Variants of a nanobody against DndE

The target is DNA sulfur modification protein DndE, from Pseudomonadota: MHYSKLRISADATSKLRSLRQRTGVTPNLLCRMAIMTSLEEGPLGGAAIPDEDGSEFNAYTLTGEYGALIAAFLRFVEEGQEPDPPLEDEILLDRLRGHIHRGVGTLSVRAKSPADILRLVPTSA

The starting nanobody, numbered sequentially along its chain, is: QLQLVESGGGLVQAGGSMRLSCAASRNFSEFFVGWHRQAPGKQRELVAKIIRGRPYYADSVKGRFTISRDNTKNTVYLQMNSLKVEDTAVYYCAALNYDEMSFYWGQGTQVTVSS

The two are predicted to dock like this:
Amino acid sequence: MHYSKLRISADATSKLRSLRQRTGVTPNLLCRMAIMTSLEEGPLGGAAIPDEDGSEFNAYTLTGEYGALIAAFLRFVEEGQEPDPPLEDEILLDRLRGHIHRGVGTLSVRAKSPADILRLVPTSA
Amino acid sequence: QLQLVESGGGLVQAGGSMRLSCAASRNFSEFFVGWHRQAPGKQRELVAKIIRGRPYYADSVKGRFTISRDNTKNTVYLQMNSLKVEDTAVYYCAALNYDEMSFYWGQGTQVTVSS
Repeated sequence: MHYSKLRISADATSKLRSLRQRTGVTPNLLCRMAIMTSLEEGPLGGAAIPDEDGSEFNAYTLTGEYGALIAAFLRFVEEGQEPDPPLEDEILLDRLRGHIHRGVGTLSVRAKSPADILRLVPTSA
Repeated sequence: QLQLVESGGGLVQAGGSMRLSCAASRNFSEFFVGWHRQAPGKQRELVAKIIRGRPYYADSVKGRFTISRDNTKNTVYLQMNSLKVEDTAVYYCAALNYDEMSFYWGQGTQVTVSS
């Protein structure tokens, strides 16, 4: 999965601001947690692709050293139709944006304090 | 951390059945699990997966293959019925856990379907 920057939805951006204030966690780390939370919920299905009217993240800050692992998780969850080839990077990035959008929504409901989101922090390499 | 060992592959005639097993080295009840396959000269592709207890299948195997898991035995199964020559591939077990940021593959088991 190759990208230099990713712009997220306006709604996700607003919710990240509120989450930052409530939890003390930076927006890029919250996005990583949102991605993983959303992937755990399963594929996006037929959900519309969210807008790109919000914050922009560069690849280093958004996925960092976990880019290949996040791509593997994303392919595992989102690929499922045969005999389709693996998802192209452009489509995969649209799905990543969708997972950020959905995951930030989920975190916004569940995470009221730093303690609420500690269980979402990665524990292994 | 987690080791996955596939078994049950081999040679089978078209129209036949085969059951693959994937044994996990520890409790993996919180892991998402799946089967992938790779035919010669092709990219690895999804066959079946379980996400939050719900099975998903590739269109090419839907109705013929069944994924299941037995957490008391730390094992994932793939029941393959009505096998076709195009099902010939190395089959890999996969497991992932979002809390641990972990993704594991098994070593693979060869399935060969002869006409």

All structures here are computed rather than measured, as is every judgment that a mutation raises, lowers or preserves binding.

1. In the binder's CDR3, D99 only grazes target P122 and T123. Does D to S at position 99 make a weaker or stronger partner? Apparently neither, by prediction, so the starting design remains the running best. Serine brushes the same residues and target S124, suggesting that neither side chain contributes much in this setting.

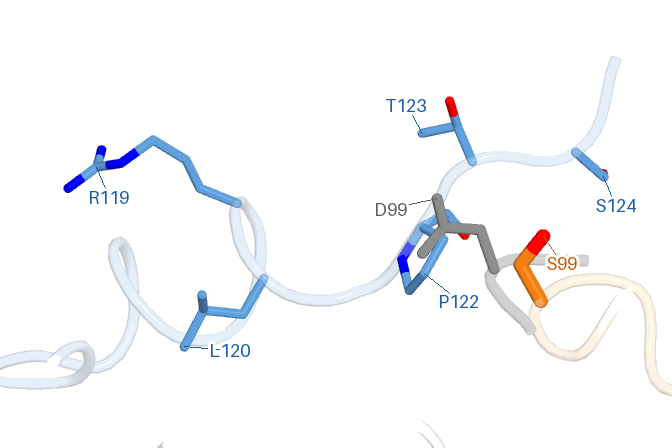
D to S at position 99 near target P122, T123 and S124, with the old side chain gray, the new one orange and target residues blue. Throughout, dashed lines are the polar contacts of just the one model drawn; the discussion ignores those that don't recur across predictions.

2. Binder R52, in CDR2, rests against target E40 and E41 and forms a salt bridge with E40, while binder D99 still grazes target P122 and T123. Imagine R to N at position 52 together with D to Y at position 99. How would affinity compare? Predicted affinity is far higher, and this variant becomes the running best. N52 only skims target E40, but Y99 settles against target P122. Binder F32 also gains target L39 and V77, and binder I51 gains E40. Broader packing may outweigh the lost salt bridge, though neither mutation can be credited alone.

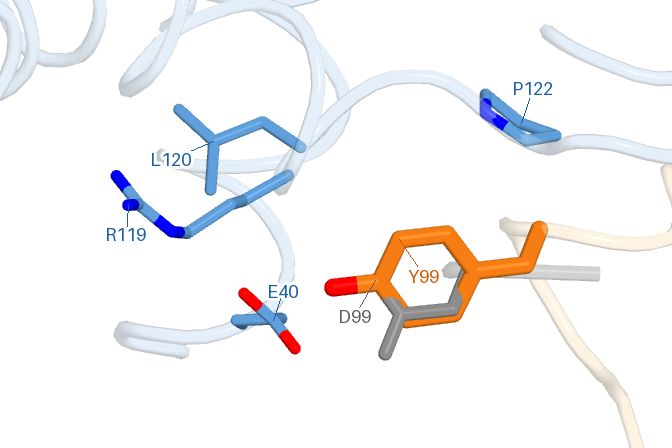
D to Y at position 99, with target E40, R119, L120 and P122.

3. Binder R54, in CDR2, makes glancing contact with target E41. Does R to K at position 54 weaken or strengthen the grip? Neither: the modelled grip is essentially unchanged, and arginine stays. Lysine finds no lasting contact, which suggests a peripheral position.

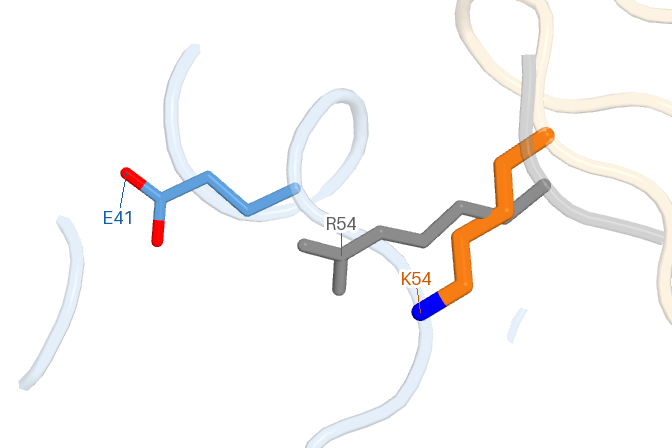
R to K at position 54, with target E41.

4. Binder I51, in CDR2, lies against target E40 and V77. Does I to G at position 51 sacrifice binding strength? Yes, a great deal of predicted strength is lost, so isoleucine stays. The variant cannot be placed reliably on the target. Glycine probably removes useful hydrophobic bulk and loosens the loop.

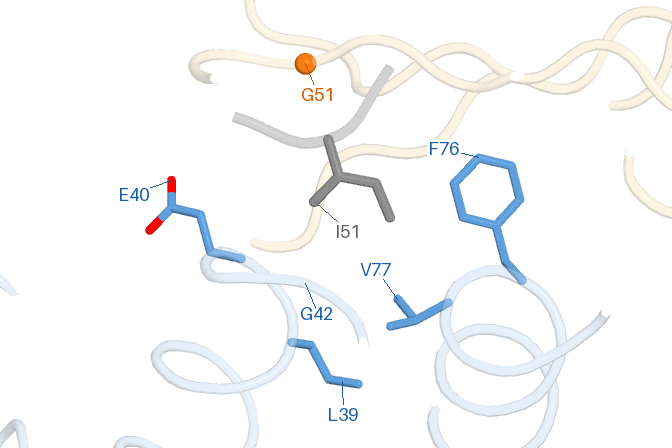
I to G at position 51, with target E40, G42, F76 and V77.

5. Binder N52 skims target E40, and binder Y98, in CDR3, meets target M36 and F73. N to R at position 52 with Y to F at position 98 would impair recognition: true or false? True, by prediction, and neither is kept. R52 leans on target E40, F98 contacts M36, L39, E40 and F73, and binder Y99 gains packing and a hydrogen bond with E40. However, binder F32 loses target L39 and V77, and binder I51 loses E40. Those losses may outweigh the gains, but either mutation could be responsible.

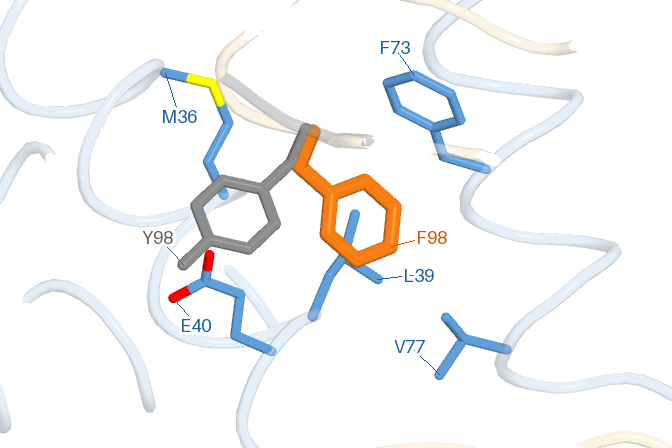
Y to F at position 98, with target M36, L39, E40 and F73.

6. Binder G34, in CDR1, just reaches target F76, and binder Y56, in CDR2, rests on target P43. Does G to A at position 34 with Y to W at position 56 improve or spoil binding? It badly spoils predicted binding, and both are dropped. No dependable bound arrangement emerges. Each mutation adds bulk, so crowding at either site is plausible.

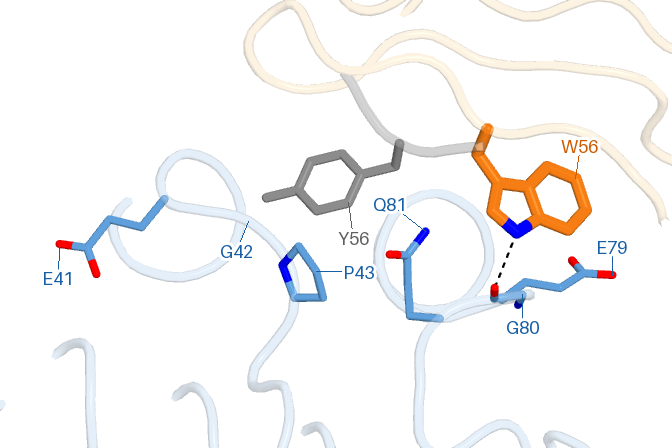
Y to W at position 56, with target P43, E79, G80 and Q81.

7. Binder S102, in CDR3, lightly touches target L69 and F73. Is the variant with S to T at position 102 a weaker or stronger partner? Weaker, it appears from the prediction, so serine stays. Threonine makes the same faint contacts. Binder Y99 gains target E40, but binder F32 loses target L39 and V77, and binder I51 loses E40. The added methyl group may shift how the loops sit.

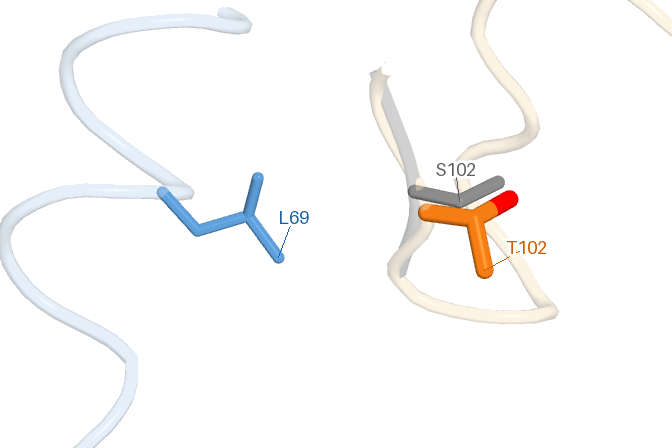
S to T at position 102, with target L69.

8. Binder Y99 lies against target P122. Imagine a variant differing from the running best only by Y to I at position 99. How would its affinity compare? Computed affinity is far lower, and the mutation is dropped. Isoleucine merely brushes target T123, and binder I51 loses target E40. These small changes hardly explain so large a drop; branching next to the backbone may distort CDR3.

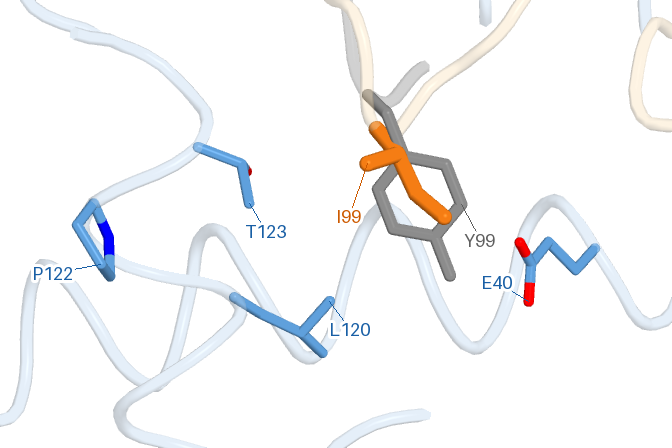
Y to I at position 99, with target E40, L120, P122 and T123.

9. Binder F103, in CDR3, covers A72, F73 and F76 on a target helix. Does F to L at position 103 weaken or strengthen the grip? It greatly weakens the predicted grip, so phenylalanine stays. Leucine only grazes target L69 and A72, and binder I51 loses target E40. Although hydrophobic, this shorter, forked side chain seems unable to reach target F76.

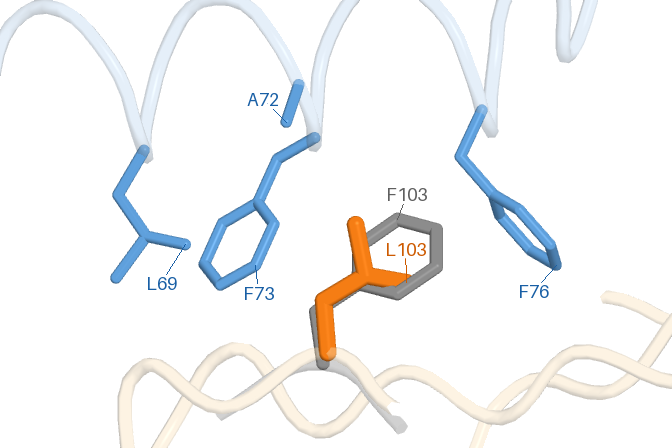
F to L at position 103, with target L69, A72, F73 and F76.

10. Binder N97, in CDR3, has only marginal contact with target F73. Does N to E at position 97 sacrifice binding strength? Yes, predicted strength falls sharply, and asparagine stays. The modelled complex is too uncertain to supply contacts. A longer, charged side chain might disturb the loop's own shape.

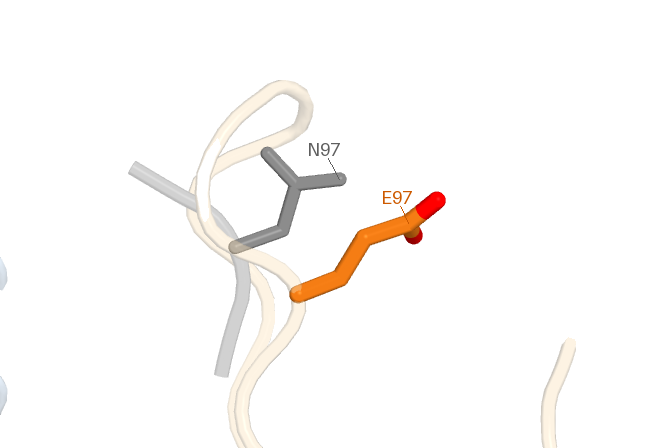
N to E at position 97, with no target residue close enough to draw.

11. Binder I51 still sits against target E40 and V77. I to P at position 51 would impair recognition: true or false? True, predicted recognition is severely impaired, and the running best stands. No trustworthy placement is found. Proline restricts the backbone and lacks an amide hydrogen, so it may deform CDR2 as well as shorten the side chain's reach.

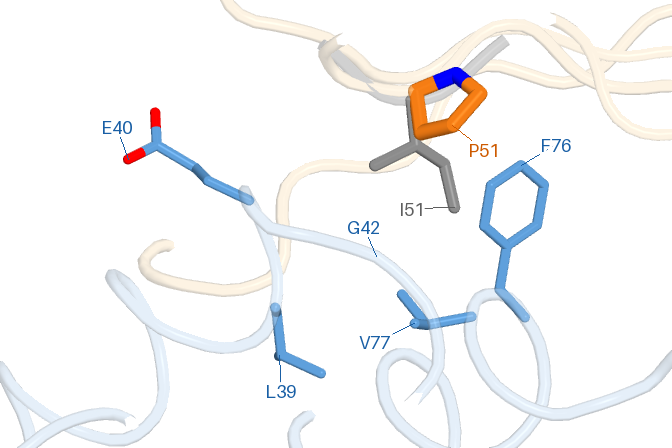
I to P at position 51, with the variant laid onto the earlier design's pose near target E40, F76 and V77.

12. Binder Y98 contacts target M36 and F73. Does Y to I at position 98 tend to improve or spoil binding? It improves predicted binding, and this variant becomes the running best. Isoleucine keeps both contacts and adds target L39 and E40. Binder Y99 gains packing and a hydrogen bond with target E40, while binder I51 loses that residue. A compact aliphatic side chain seems to suit this largely hydrophobic patch better than a ring.

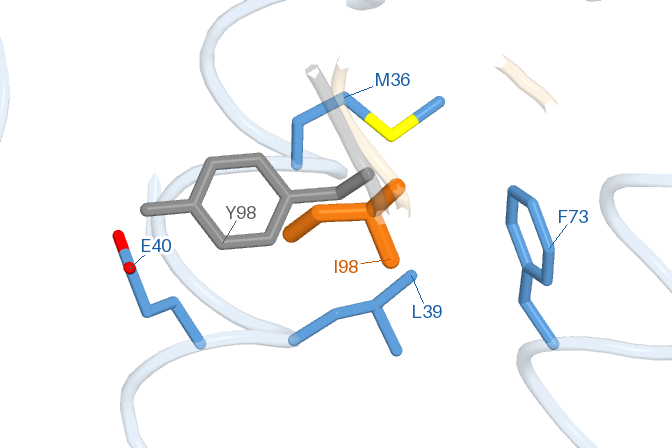
Y to I at position 98, with target M36, L39, E40 and F73.

13. Binder N97 grazes target F73, and binder I98 nestles among target M36, L39, E40 and F73. Does N to S at position 97 with I to F at position 98 give a weaker or stronger partner? A weaker one is predicted, and neither is kept. S97 still grazes F73, while F98 trades target E40 for I35. The ring may fit less well, or serine may support the loop less well; this pair cannot separate the two.

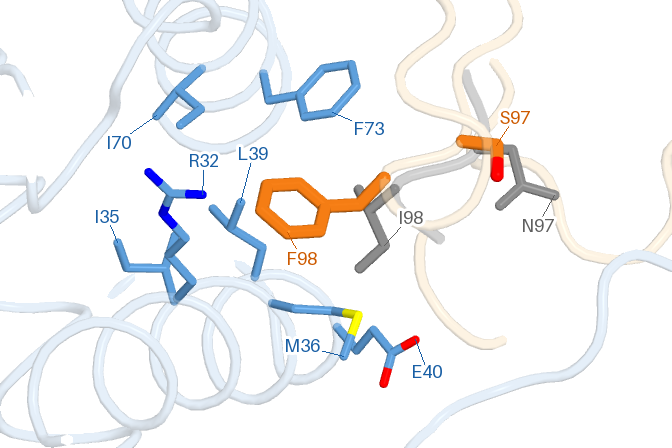
I to F at position 98 and N to S at position 97, with target I35, M36, L39, E40 and F73.

14. Binder F103 still covers target A72, F73 and F76. Imagine changing only F to M at position 103. How would affinity compare? It is predicted to be roughly unchanged, and phenylalanine stays. Methionine retains only target F76, and binder Y99 loses its packing against target E40. Since leucine misses F76, reaching that ring may be what matters most here.

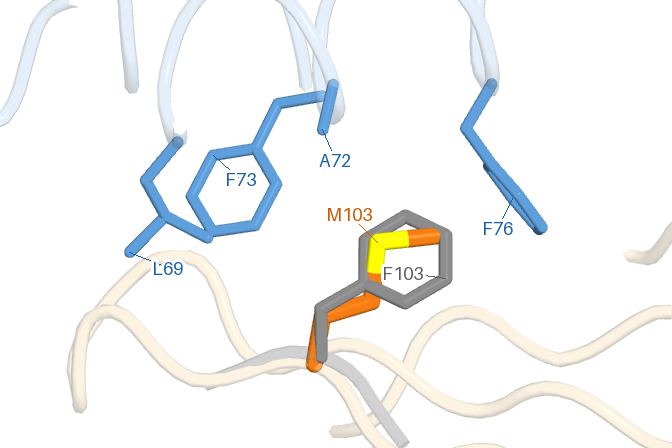
F to M at position 103, with target L69, A72, F73 and F76.

15. Binder Y99 now hydrogen-bonds to target E40 and rests against E40 and P122. Does Y to S at position 99 weaken or strengthen the grip? It strengthens the modelled grip, giving a new running best. S99 bonds to target E40 through its own backbone, binder N52 bonds to the backbone of E40, and binder I51 gains target P43. Binder F32 loses target L39, and binder M101 loses target F73. A small residue may let CDR2 settle closer. Serine brings no gain over aspartate in the first variant, so the benefit may lie in shedding the ring or depend on binder N52 and I98.

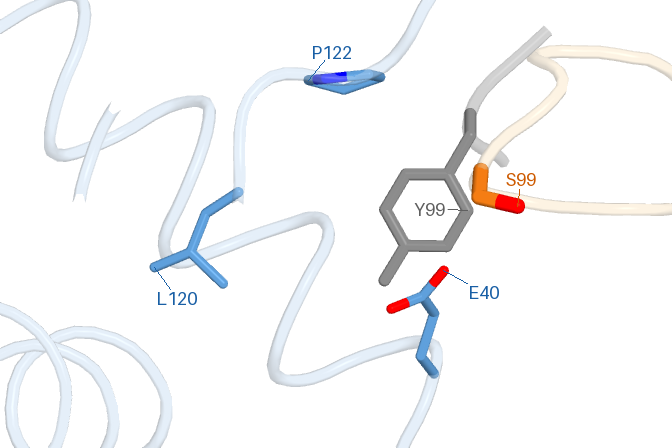
Y to S at position 99, with target E40, L120 and P122.

16. Binder K49, in CDR2, lies along target F76 and hydrogen-bonds to the backbones of F76, V77 and E79, while binder N97 grazes target F73. Does K to Y at position 49 with N to T at position 97 sacrifice binding strength? Yes, the predicted loss is large, and both are dropped. The binder docks differently, with Y49 against target F73 and F76, and T97 against target P122. Tyrosine probably cannot replace lysine's bonds at the helix end, though the other mutation may contribute.

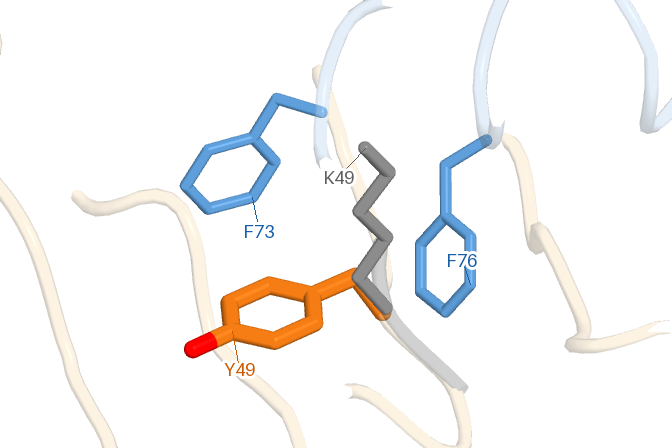
K to Y at position 49, with the old binder laid onto the new pose near target F73 and F76.

17. Binder G34 just reaches target F76, and the backbone of binder S99 bonds to target E40. G to I at position 34 with S to R at position 99 would impair recognition: true or false? True, computed recognition is far poorer, and neither is kept. I34 presses on target F76, while binder F32, K49 and I51 all lose their packing there. R99 bonds to the backbones of target R119, V121 and T123 in place of E40. Isoleucine may crowd its neighbors off F76, arginine may pull CDR3 aside, or both.

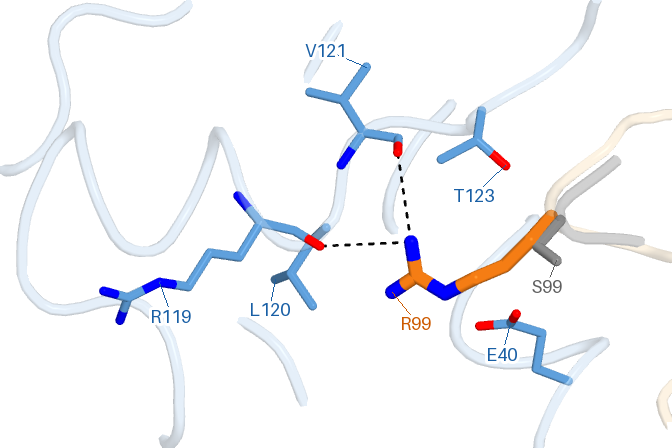
S to R at position 99, with target E40, R119, V121 and T123.

18. Binder Y57, in CDR2, has no persistent target contact, while binder F103 covers target A72, F73 and F76. Does Y to T at position 57 with F to Y at position 103 improve or spoil binding? It seems to do neither in the prediction, so the running best stands. T57 also stays clear, and Y103 keeps the ring's contacts while adding target L69. There appears to be room for the hydroxyl.

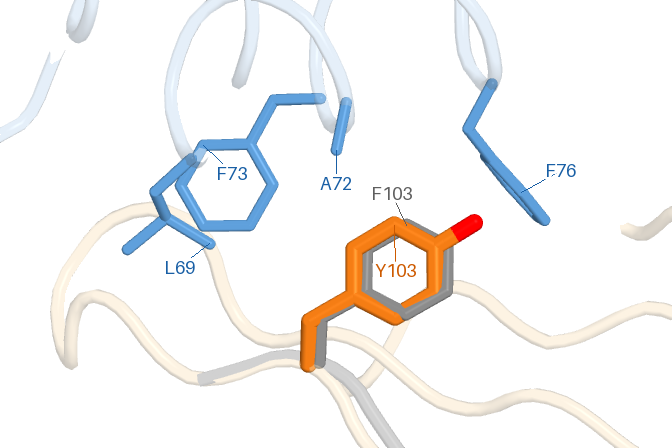
F to Y at position 103, with target L69, A72, F73 and F76.

The best design overall is variant 15, predicted to bind far better than the start. It carries R to N at position 52, Y to I at position 98 and D to S at position 99: QLQLVESGGGLVQAGGSMRLSCAASRNFSEFFVGWHRQAPGKQRELVAKIINGRPYYADSVKGRFTISRDNTKNTVYLQMNSLKVEDTAVYYCAALNISEMSFYWGQGTQVTVSS

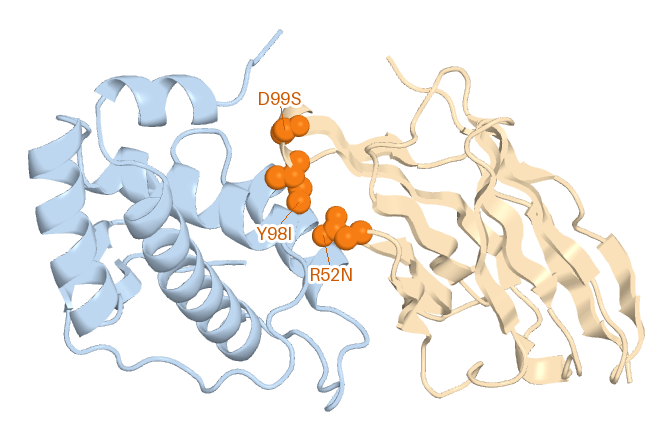
The whole final complex, with the target pale blue, the binder pale orange and side chains that differ from the start as orange spheres.

The predictions favor a binder that surrounds target F76, here with binder F32, H36, K49, I51, L96 and F103. Position 103 needs hydrophobic reach, which phenylalanine, methionine and apparently tyrosine supply. Isoleucine suits position 51, and also position 98, where it meets target M36, L39, E40 and F73. Polar contacts complete the interface: binder K49 bonds to the target backbone at F76, V77 and E79, binder N52 to the backbone of target E40 and E41, and the small binder S99 to target E40.

The predictions disfavor glycine or proline at binder position 51, glutamate at 97, isoleucine at 99, threonine at 102 and leucine at 103. Enlarging binder G34 or replacing K49 also looks risky, although that evidence comes only from paired mutations.